# Designing a nanobody against Paenibacillus Host factor-I protein

Target, Host factor-I protein from Paenibacillus: MKLIDRYNIYFLSLSKITVFLSNGRIVRGHIIQLHDDFLSIHDRTYGPIDIPFQSVVAVAPMSNLRKRTKKKRVVRTQAIPLSQA

Starting nanobody, numbered sequentially along the chain: EVQLVESGGGLVQPGGSLRLSCAASGRTSSLLNMAWFRQAPGQEREFVAGILLSNGKTLYADSVRGRFTNSRDNSKNTLYLQMNSLRAEDTAVYYCAARRLLRDPYGSPSSLIDYWGQGTLVTVSS

A model of the two together, with the target as the first chain:
Amino acid sequence: MKLIDRYNIYFLSLSKITVFLSNGRIVRGHIIQLHDDFLSIHDRTYGPIDIPFQSVVAVAPMSNLRKRTKKKRVVRTQAIPLSQA
Amino acid sequence: EVQLVESGGGLVQPGGSLRLSCAASGRTSSLLNMAWFRQAPGQEREFVAGILLSNGKTLYADSVRGRFTNSRDNSKNTLYLQMNSLRAEDTAVYYCAARRLLRDPYGSPSSLIDYWGQGTLVTVSS
């Protein structure tokens, strides 16, 4: 499996991902577009962020940590749906 | 708004085939992708197959690769899932999903909106 196919699966599966950048920063969000030389991620605060693939050190998908904190989000999710507009 | 309506679920024997449809209606021009998910009793919803709307590329979960085929009707915004060589473990409620990016009129970041169908039941049983 090519790495780009992995990113496309994250995109199609509606997964939230963590992107680790070469400058030590992290970006969390959902993929909204994949280009030849960069990806675009929708960040909750900044909206679309374009990240050159050259700047990406690692990508982690939605982790089990979100499921473990779901009890906190279950209280909020009963008031605010998790993935609905 | 966007509405997704699944159809084509039913009872089928192991080794059989079934074709699911997902009709998208409403403001579909800004959709980024369409995908199929499934949820068996007592399990989390899992990705099955999807299509990137920008270029038509299709991708599949490992468990269905080679058996399931995504396709799209260009004229109707309908996503199809052809399911062949069905197994008992394919029994689930199948959901269609799509993601839309909304622009923000005030210069603030855009919003992502996910749309889900109500699901169609596929039962693979002798």
């Amino acid at each position: 499996m090519k790495l780009i196919d992995r990113y496309n699966i994250y995109f199609l599966s509606l997964s939230k991902i963590t992107v680790f950048l070469s400058n030590g920063r992290i970006v969390r969000g959902h993929i909204i577009q994949l280009h030849d030389d960069f990806l675009s991620i929708h960040d909750r605060t900044y909206g679309p962020i374009d990240i050159p693939f050259q700047s990406v050190v690692a990508v982690a998908p939605m982790s089990n940590l979100r499921k473990r904190t779901k009890k906190k989000r279950v209280v909020r999710t009963q008031a605010i749906p998790l993935s609905q507009a | 708004e966007v509405q997704l309506v699944e159809s084509g679920g039913g009872l089928v024997q192991p080794g059989g085939s079934l074709r699911l449809s997902c009709a998208a209606s409403g403001r579909t021009s800004s959709l980024l992708n369409m995908a199929w998910f499934r949820q068996a009793p007592g399990q989390e919803r899992e990705f099955v197959a999807g299509i990137l709307l920008s270029n038509g590329k299709t991708l599949y979960a490992d468990s269905v690769r080679g058996r399931f085929t995504n396709s799209r009707d260009n004229s109707k915004n309908t996503l199809y899932l052809q399911m062949n060589s069905l197994r008992a473990e394919d029994t689930a409620v199948y959901y269609c999903a799509a993601r839309r990016l909304l622009r923000d009129p005030y210069g603030s970041p855009s919003s992502l909106i996910d749309y889900w169908g109500q699901g169609t039941l596929v039962t693979v049983s002798s």

Nothing here has been tested at the bench: all structures and effects on binding are computed.

## The CDR loops against the target's helix and strands

What happens when the starting nanobody, our first reference, receives L32W in CDR1 and S110F in CDR3?

Prediction: Binding is reduced. W32 keeps leucine's contacts with target F11 and I32 and adds Q33. F110 meets target I32 and P48, but the backbone hydrogen bond to H42 is gone, as is binder L112's contact with H42. The added bulk may push the binder out of place.

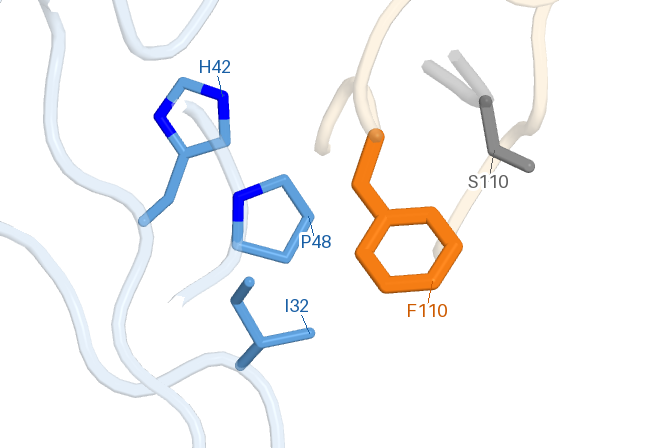
S110F beside target I32, H42 and P48, with the old binder overlaid on the new pose (old side chain gray, new orange, target blue). The close-ups each come from a single predicted structure, whose polar contacts are dashed; the description keeps to bonds found in a majority of the models.

How does I113F, in CDR3, compare?

Prediction: The effect is negative. Isoleucine has no stable partner, whereas phenylalanine reaches target L82. However, the binder moves, parting its L32 from target I32 and its L112 from H42, which may outweigh the gain.

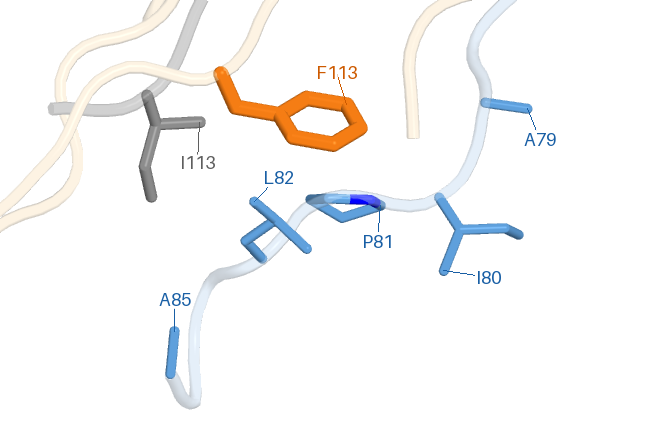
I113F with target A79, I80, P81, L82 and A85.

What about A35P in CDR1 with G50L in CDR2?

Prediction: Binding is greatly reduced, and no reliable complex emerges. Both original residues are small and only graze target L12. Leucine may crowd that space, or proline may distort the binder's strand.

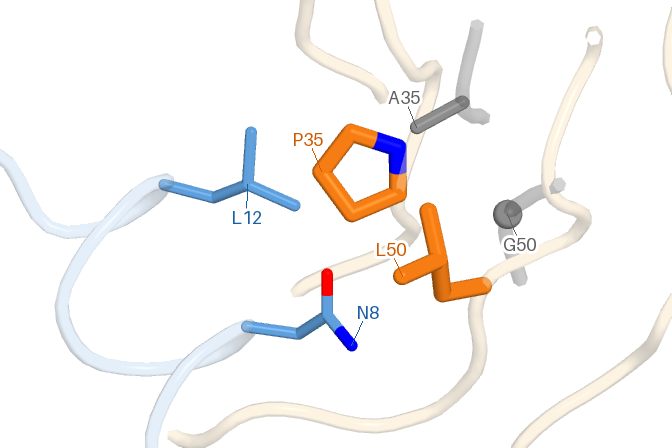
G50L and A35P with target N8 and L12.

## CDR3 and the surface around target F11 and L14

What follows from K57R in CDR2 with A97M and R99L in CDR3?

Prediction: Binding is essentially unchanged. R57 preserves the salt bridge to target D5, and M97 covers target L14 better than alanine. L99 still touches L14 but loses arginine's hydrogen bond to its backbone, while several contacts with target F11 lapse. Gains and losses may cancel.

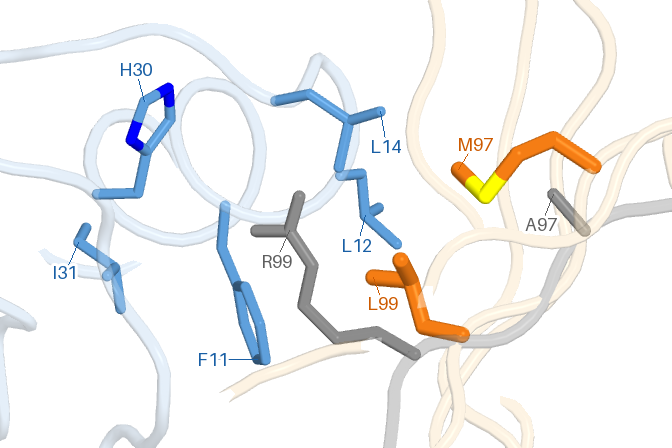
R99L and A97M with target F11, L12, L14, H30 and I31.

And A97F alone?

Prediction: Binding is improved, making this mutant the reference. Alanine hardly reaches target L14, while the ring rests against it, plausibly burying more nonpolar surface. As the binder resettles, its L52 gains target N8 and its R99 gains F11, although L32 loosens and N33 loses a hydrogen bond to F11's backbone.

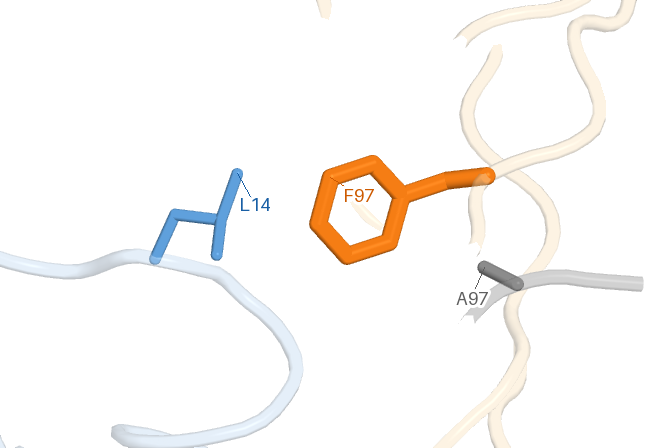
A97F with target L14.

What do L32K, L52Y and S110G, one in each CDR, do together?

Prediction: Binding stays about level. K32 lies closer against target F11, and Y52 adds a hydrogen bond to N8 while keeping leucine's partners. Perhaps offsetting this, G110 loses a backbone hydrogen bond to target L82, and binder L59 leaves target D5.

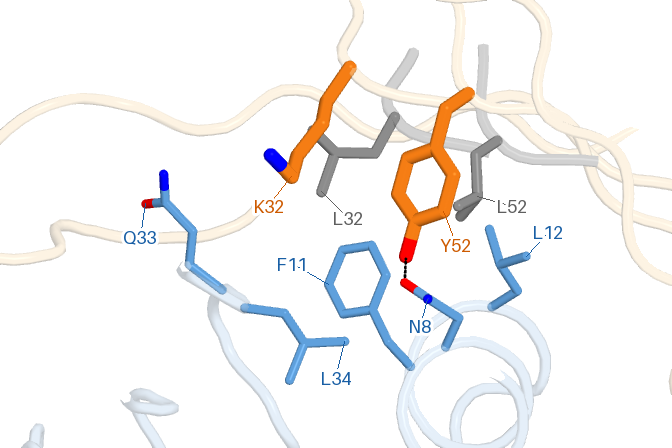
L52Y and L32K with target N8, F11, L12, Q33 and L34.

How does R99Q fare in CDR3?

Prediction: It diminishes binding. Arginine lies against target F11, whereas the shorter glutamine only brushes F11 and L14. Binder N33 and L52 also lose F11, so in this reference arginine may help keep that ring covered.

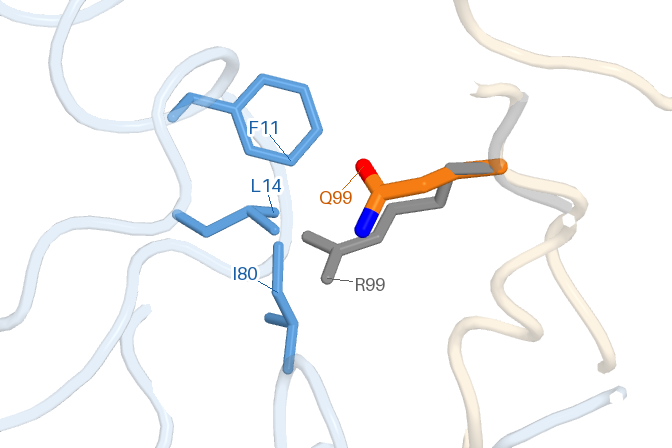
R99Q with target F11, L14 and I80, the old binder overlaid on the new pose.

## CDR2 and the middle of CDR3

What comes of L32S in CDR1 with S108R and S110I in CDR3?

Prediction: The effect is positive, and all three enter the reference. The contacts do not explain why. S32 gives up a faint touch on target F11, position 108 has no lasting partner before or after, and I110 retains the backbone hydrogen bond to target L82.

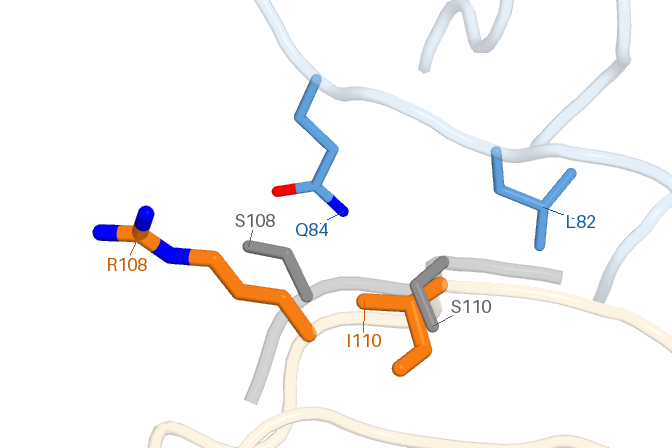
S110I and S108R with target L82 and Q84.

What does L59D do in CDR2?

Prediction: Binding falls sharply, with no dependable placement of the binder. Leucine spans D5, N8, I9 and L12 on the target's helix. Aspartate probably fails by bringing a charge against nonpolar I9 and L12, close to the like-charged D5.

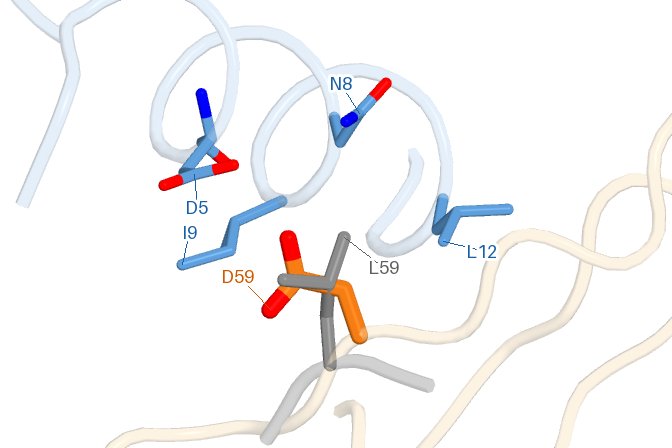
L59D with target D5, N8, I9 and L12.

What if L52T in CDR2 accompanies R99I and L101A in CDR3?

Prediction: The effect is strongly negative, and the binding position becomes uncertain. In the reference, L52 covers target F11 and L12, R99 meets F11, and L101 meets Q33. Shortening all three may strip away too much contact surface.

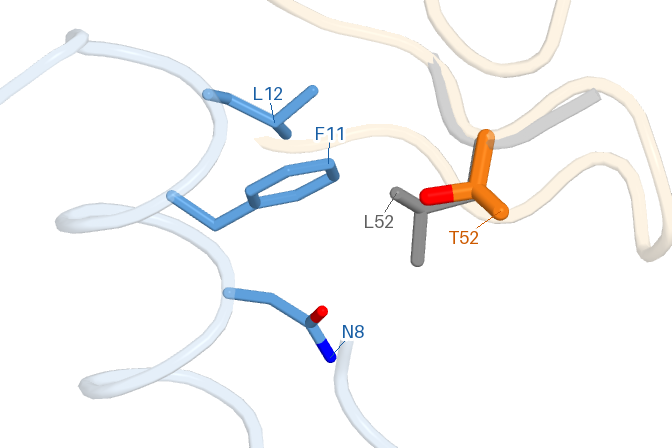
L52T overlaid on the earlier design's pose, with target N8, F11 and L12.

Does S111G, in CDR3, matter?

Prediction: Binding is about the same, so the reference stays. Serine skims target I80 and L82, while glycine skims I32. In the adjusted pose, binder R99 hydrogen-bonds to target F11's backbone and I110 reaches P48, yet these extra contacts bring no clear benefit.

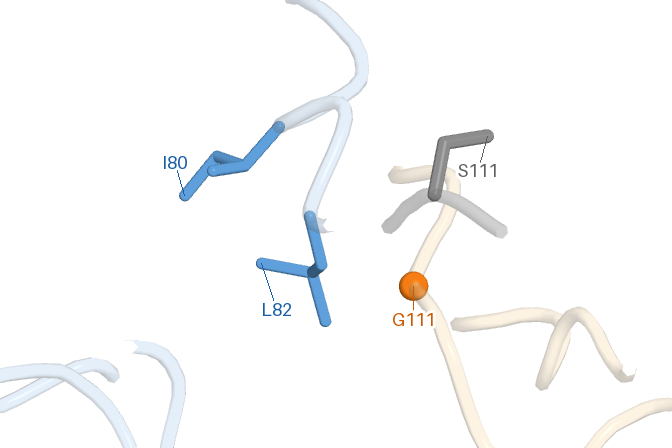
S111G with target I80 and L82.

What happens when R99Q is paired with P109A, also in CDR3?

Prediction: The pair boosts binding and joins the reference. Q99 again has only a light hold on target F11, and position 109 moves from target I32 to Q33. Binder R108 now lies along target P48, hydrogen-bonds to its backbone and forms a salt bridge with D50. Removing proline may let the loop reach this strand, though P109A is never tested alone. R99Q by itself diminishes predicted binding in an earlier reference, so context appears to matter.

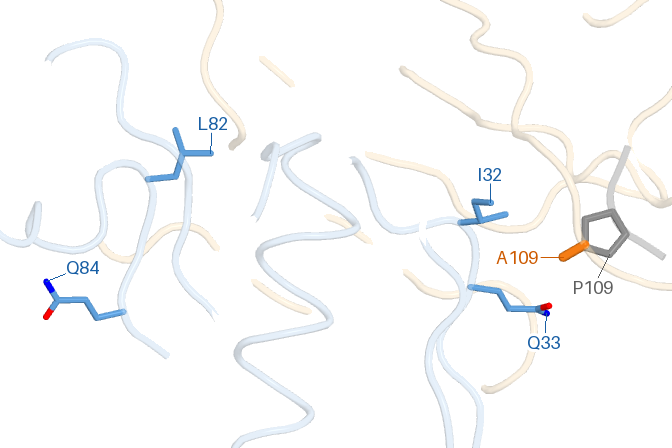
P109A with target I32, Q33, L82 and Q84.

## The nonpolar patch and its rim

How do L52I in CDR2 and F97H and L101F in CDR3 combine?

Prediction: Binding is improved, and this mutant becomes the reference. I52 keeps target N8, F11 and L12, and H97 keeps L14. F101 settles against target Q33, which leucine only grazes, and binder L112 gains F11 as N33 loses it. Fuller coverage may help, but these substitutions arrive together and share the credit.

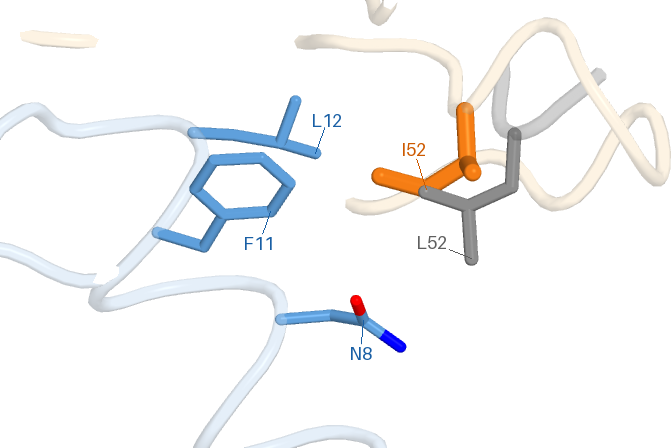
L52I with target N8, F11 and L12.

What about G50D in CDR2 with S111A and D114R in CDR3?

Prediction: Binding is severely reduced, and the model cannot place the binder with confidence. The original residues make only glancing contacts: G50 with target L12, S111 with I32 and H42, and D114 with L14. A charge buried beside L12 is one plausible cause.

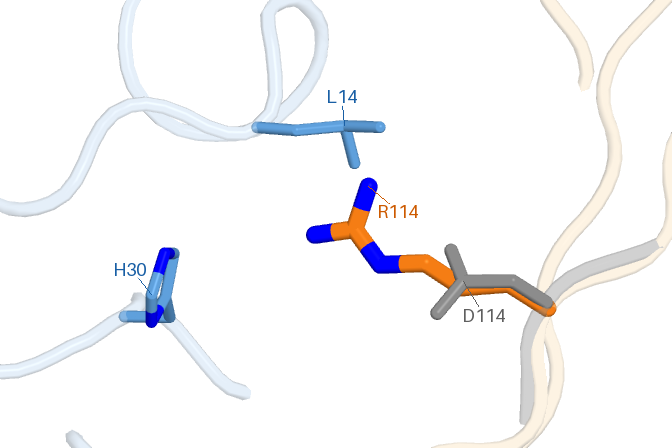
D114R overlaid on the earlier design's pose, with target L14 and H30.

Where do R108Y, A109D and D114S, all in CDR3, lead?

Prediction: They diminish binding. Y108 loses arginine's contact with target P48 and its salt bridge to D50, a likely cost. D109 remains marginal near target I32 and Q33, and S114 leaves L14. A backbone hydrogen bond from binder I110 to target H42 does not compensate.

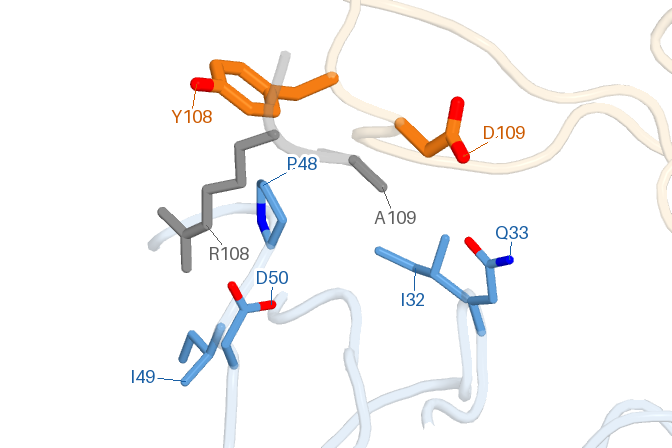
A109D and R108Y with target I32, Q33, P48, I49 and D50.

What is the effect of S111H and L112E in the same loop?

Prediction: It is strongly negative. Leucine bridges target F11 and I32, but glutamate scarcely reaches I32, and H111 has no consistent partner. Binder F101 leaves target Q33 for F11 and I32. That nonpolar pair probably suits leucine much better than a carboxylate.

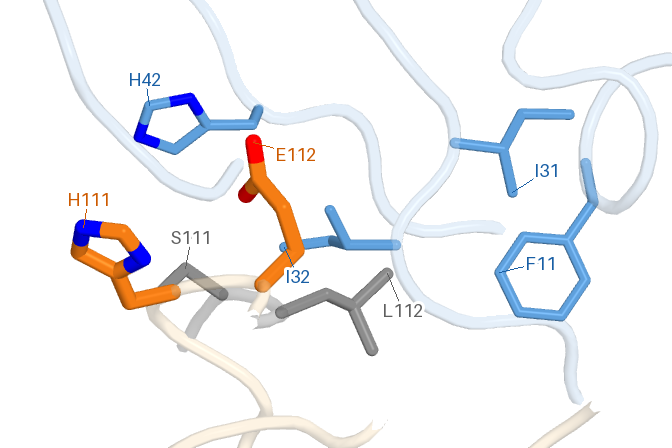
L112E and S111H with target F11, I31, I32 and H42.

What if I52L restores the original CDR2 residue?

Prediction: Binding is effectively unchanged, and the reference keeps I52. Leucine drops target N8 but holds F11 and L12. This suggests that the earlier triple substitution owes its gain to F97H, L101F or both.

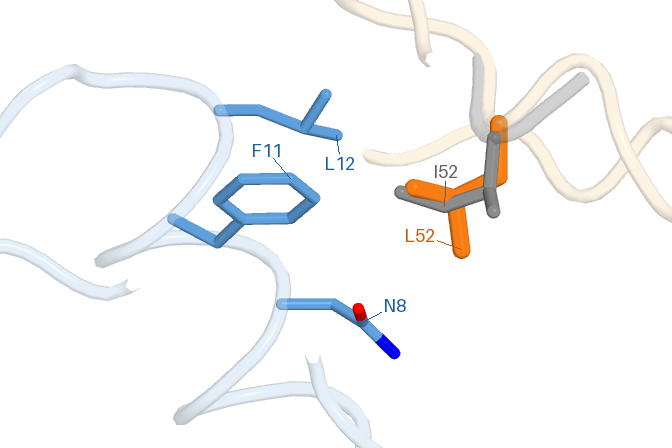
I52L with target N8, F11 and L12.

How do N33Q and A35D in CDR1 fare with G50L in CDR2?

Prediction: Binding is greatly diminished, with no trustworthy pose. N33 rests against target L12, and A35 and G50 sit at its edge. Enlarging all three, one with a charge, may leave L12 no room.

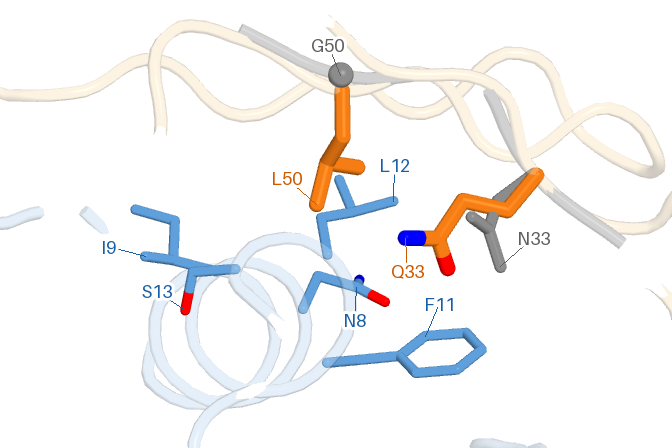
N33Q and G50L overlaid on the earlier design's pose, with target N8, I9, F11, L12 and S13.

And G50D in CDR2 with Q99H and F101D in CDR3?

Prediction: The loss of binding is large, and the arrangement of the complex is unresolved. Aspartates replace both the glycine beside target L12 and the ring against Q33, while histidine replaces a light contact with F11 and L14. Either new charge could be costly to bury.

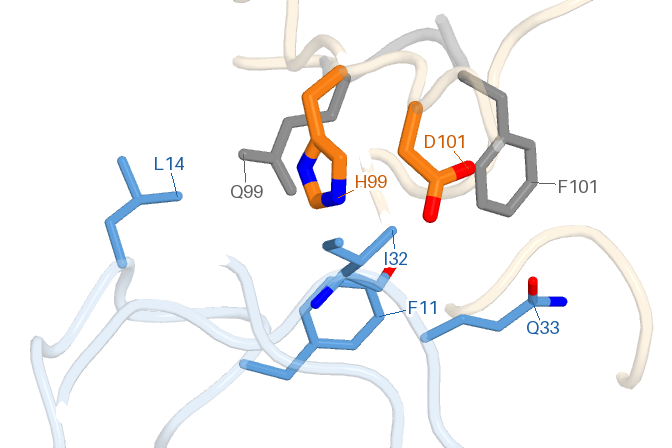
F101D and Q99H overlaid on the earlier design's pose, with target F11, L14, I32 and Q33.

## What the target asks of a binder

The best design carries L32S, L52I, A97H, R99Q, L101F, S108R, P109A and S110I. Its predicted binding is greatly improved over the start, and its interface is modelled with confidence.

Final nanobody: EVQLVESGGGLVQPGGSLRLSCAASGRTSSLSNMAWFRQAPGQEREFVAGIILSNGKTLYADSVRGRFTNSRDNSKNTLYLQMNSLRAEDTAVYYCHAQRFLRDPYGRAISLIDYWGQGTLVTVSS

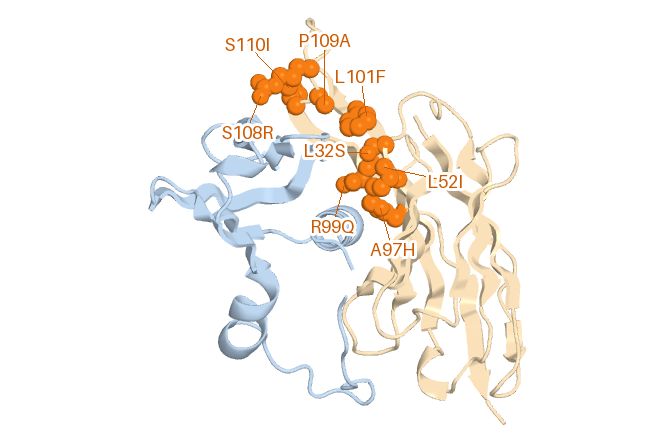
The whole final complex, with the target pale blue, the binder pale orange and side chains that differ from the start as orange spheres.

The predictions favor nonpolar cover for the target's I9, F11, L12, L14 and I32. On the binder, that means leucine at 59 and 112, and leucine or isoleucine at 52. A ring at 97, phenylalanine or histidine, suits target L14, which framework F37 and W116 also touch, while F47 covers target L12 and S13.

Around this patch, the favored design sets F101 against target Q33 and I110 against P48. It also has positive charges facing the target's aspartates: lysine at 57 for D5 and arginine at 108 for D50.

The predictions argue against acidic residues at binder positions 59 and 112, and against phenylalanine at 113. They also favor keeping A35 and G50 small: every mutant altering either loses much of its predicted binding, although neither position is tested alone.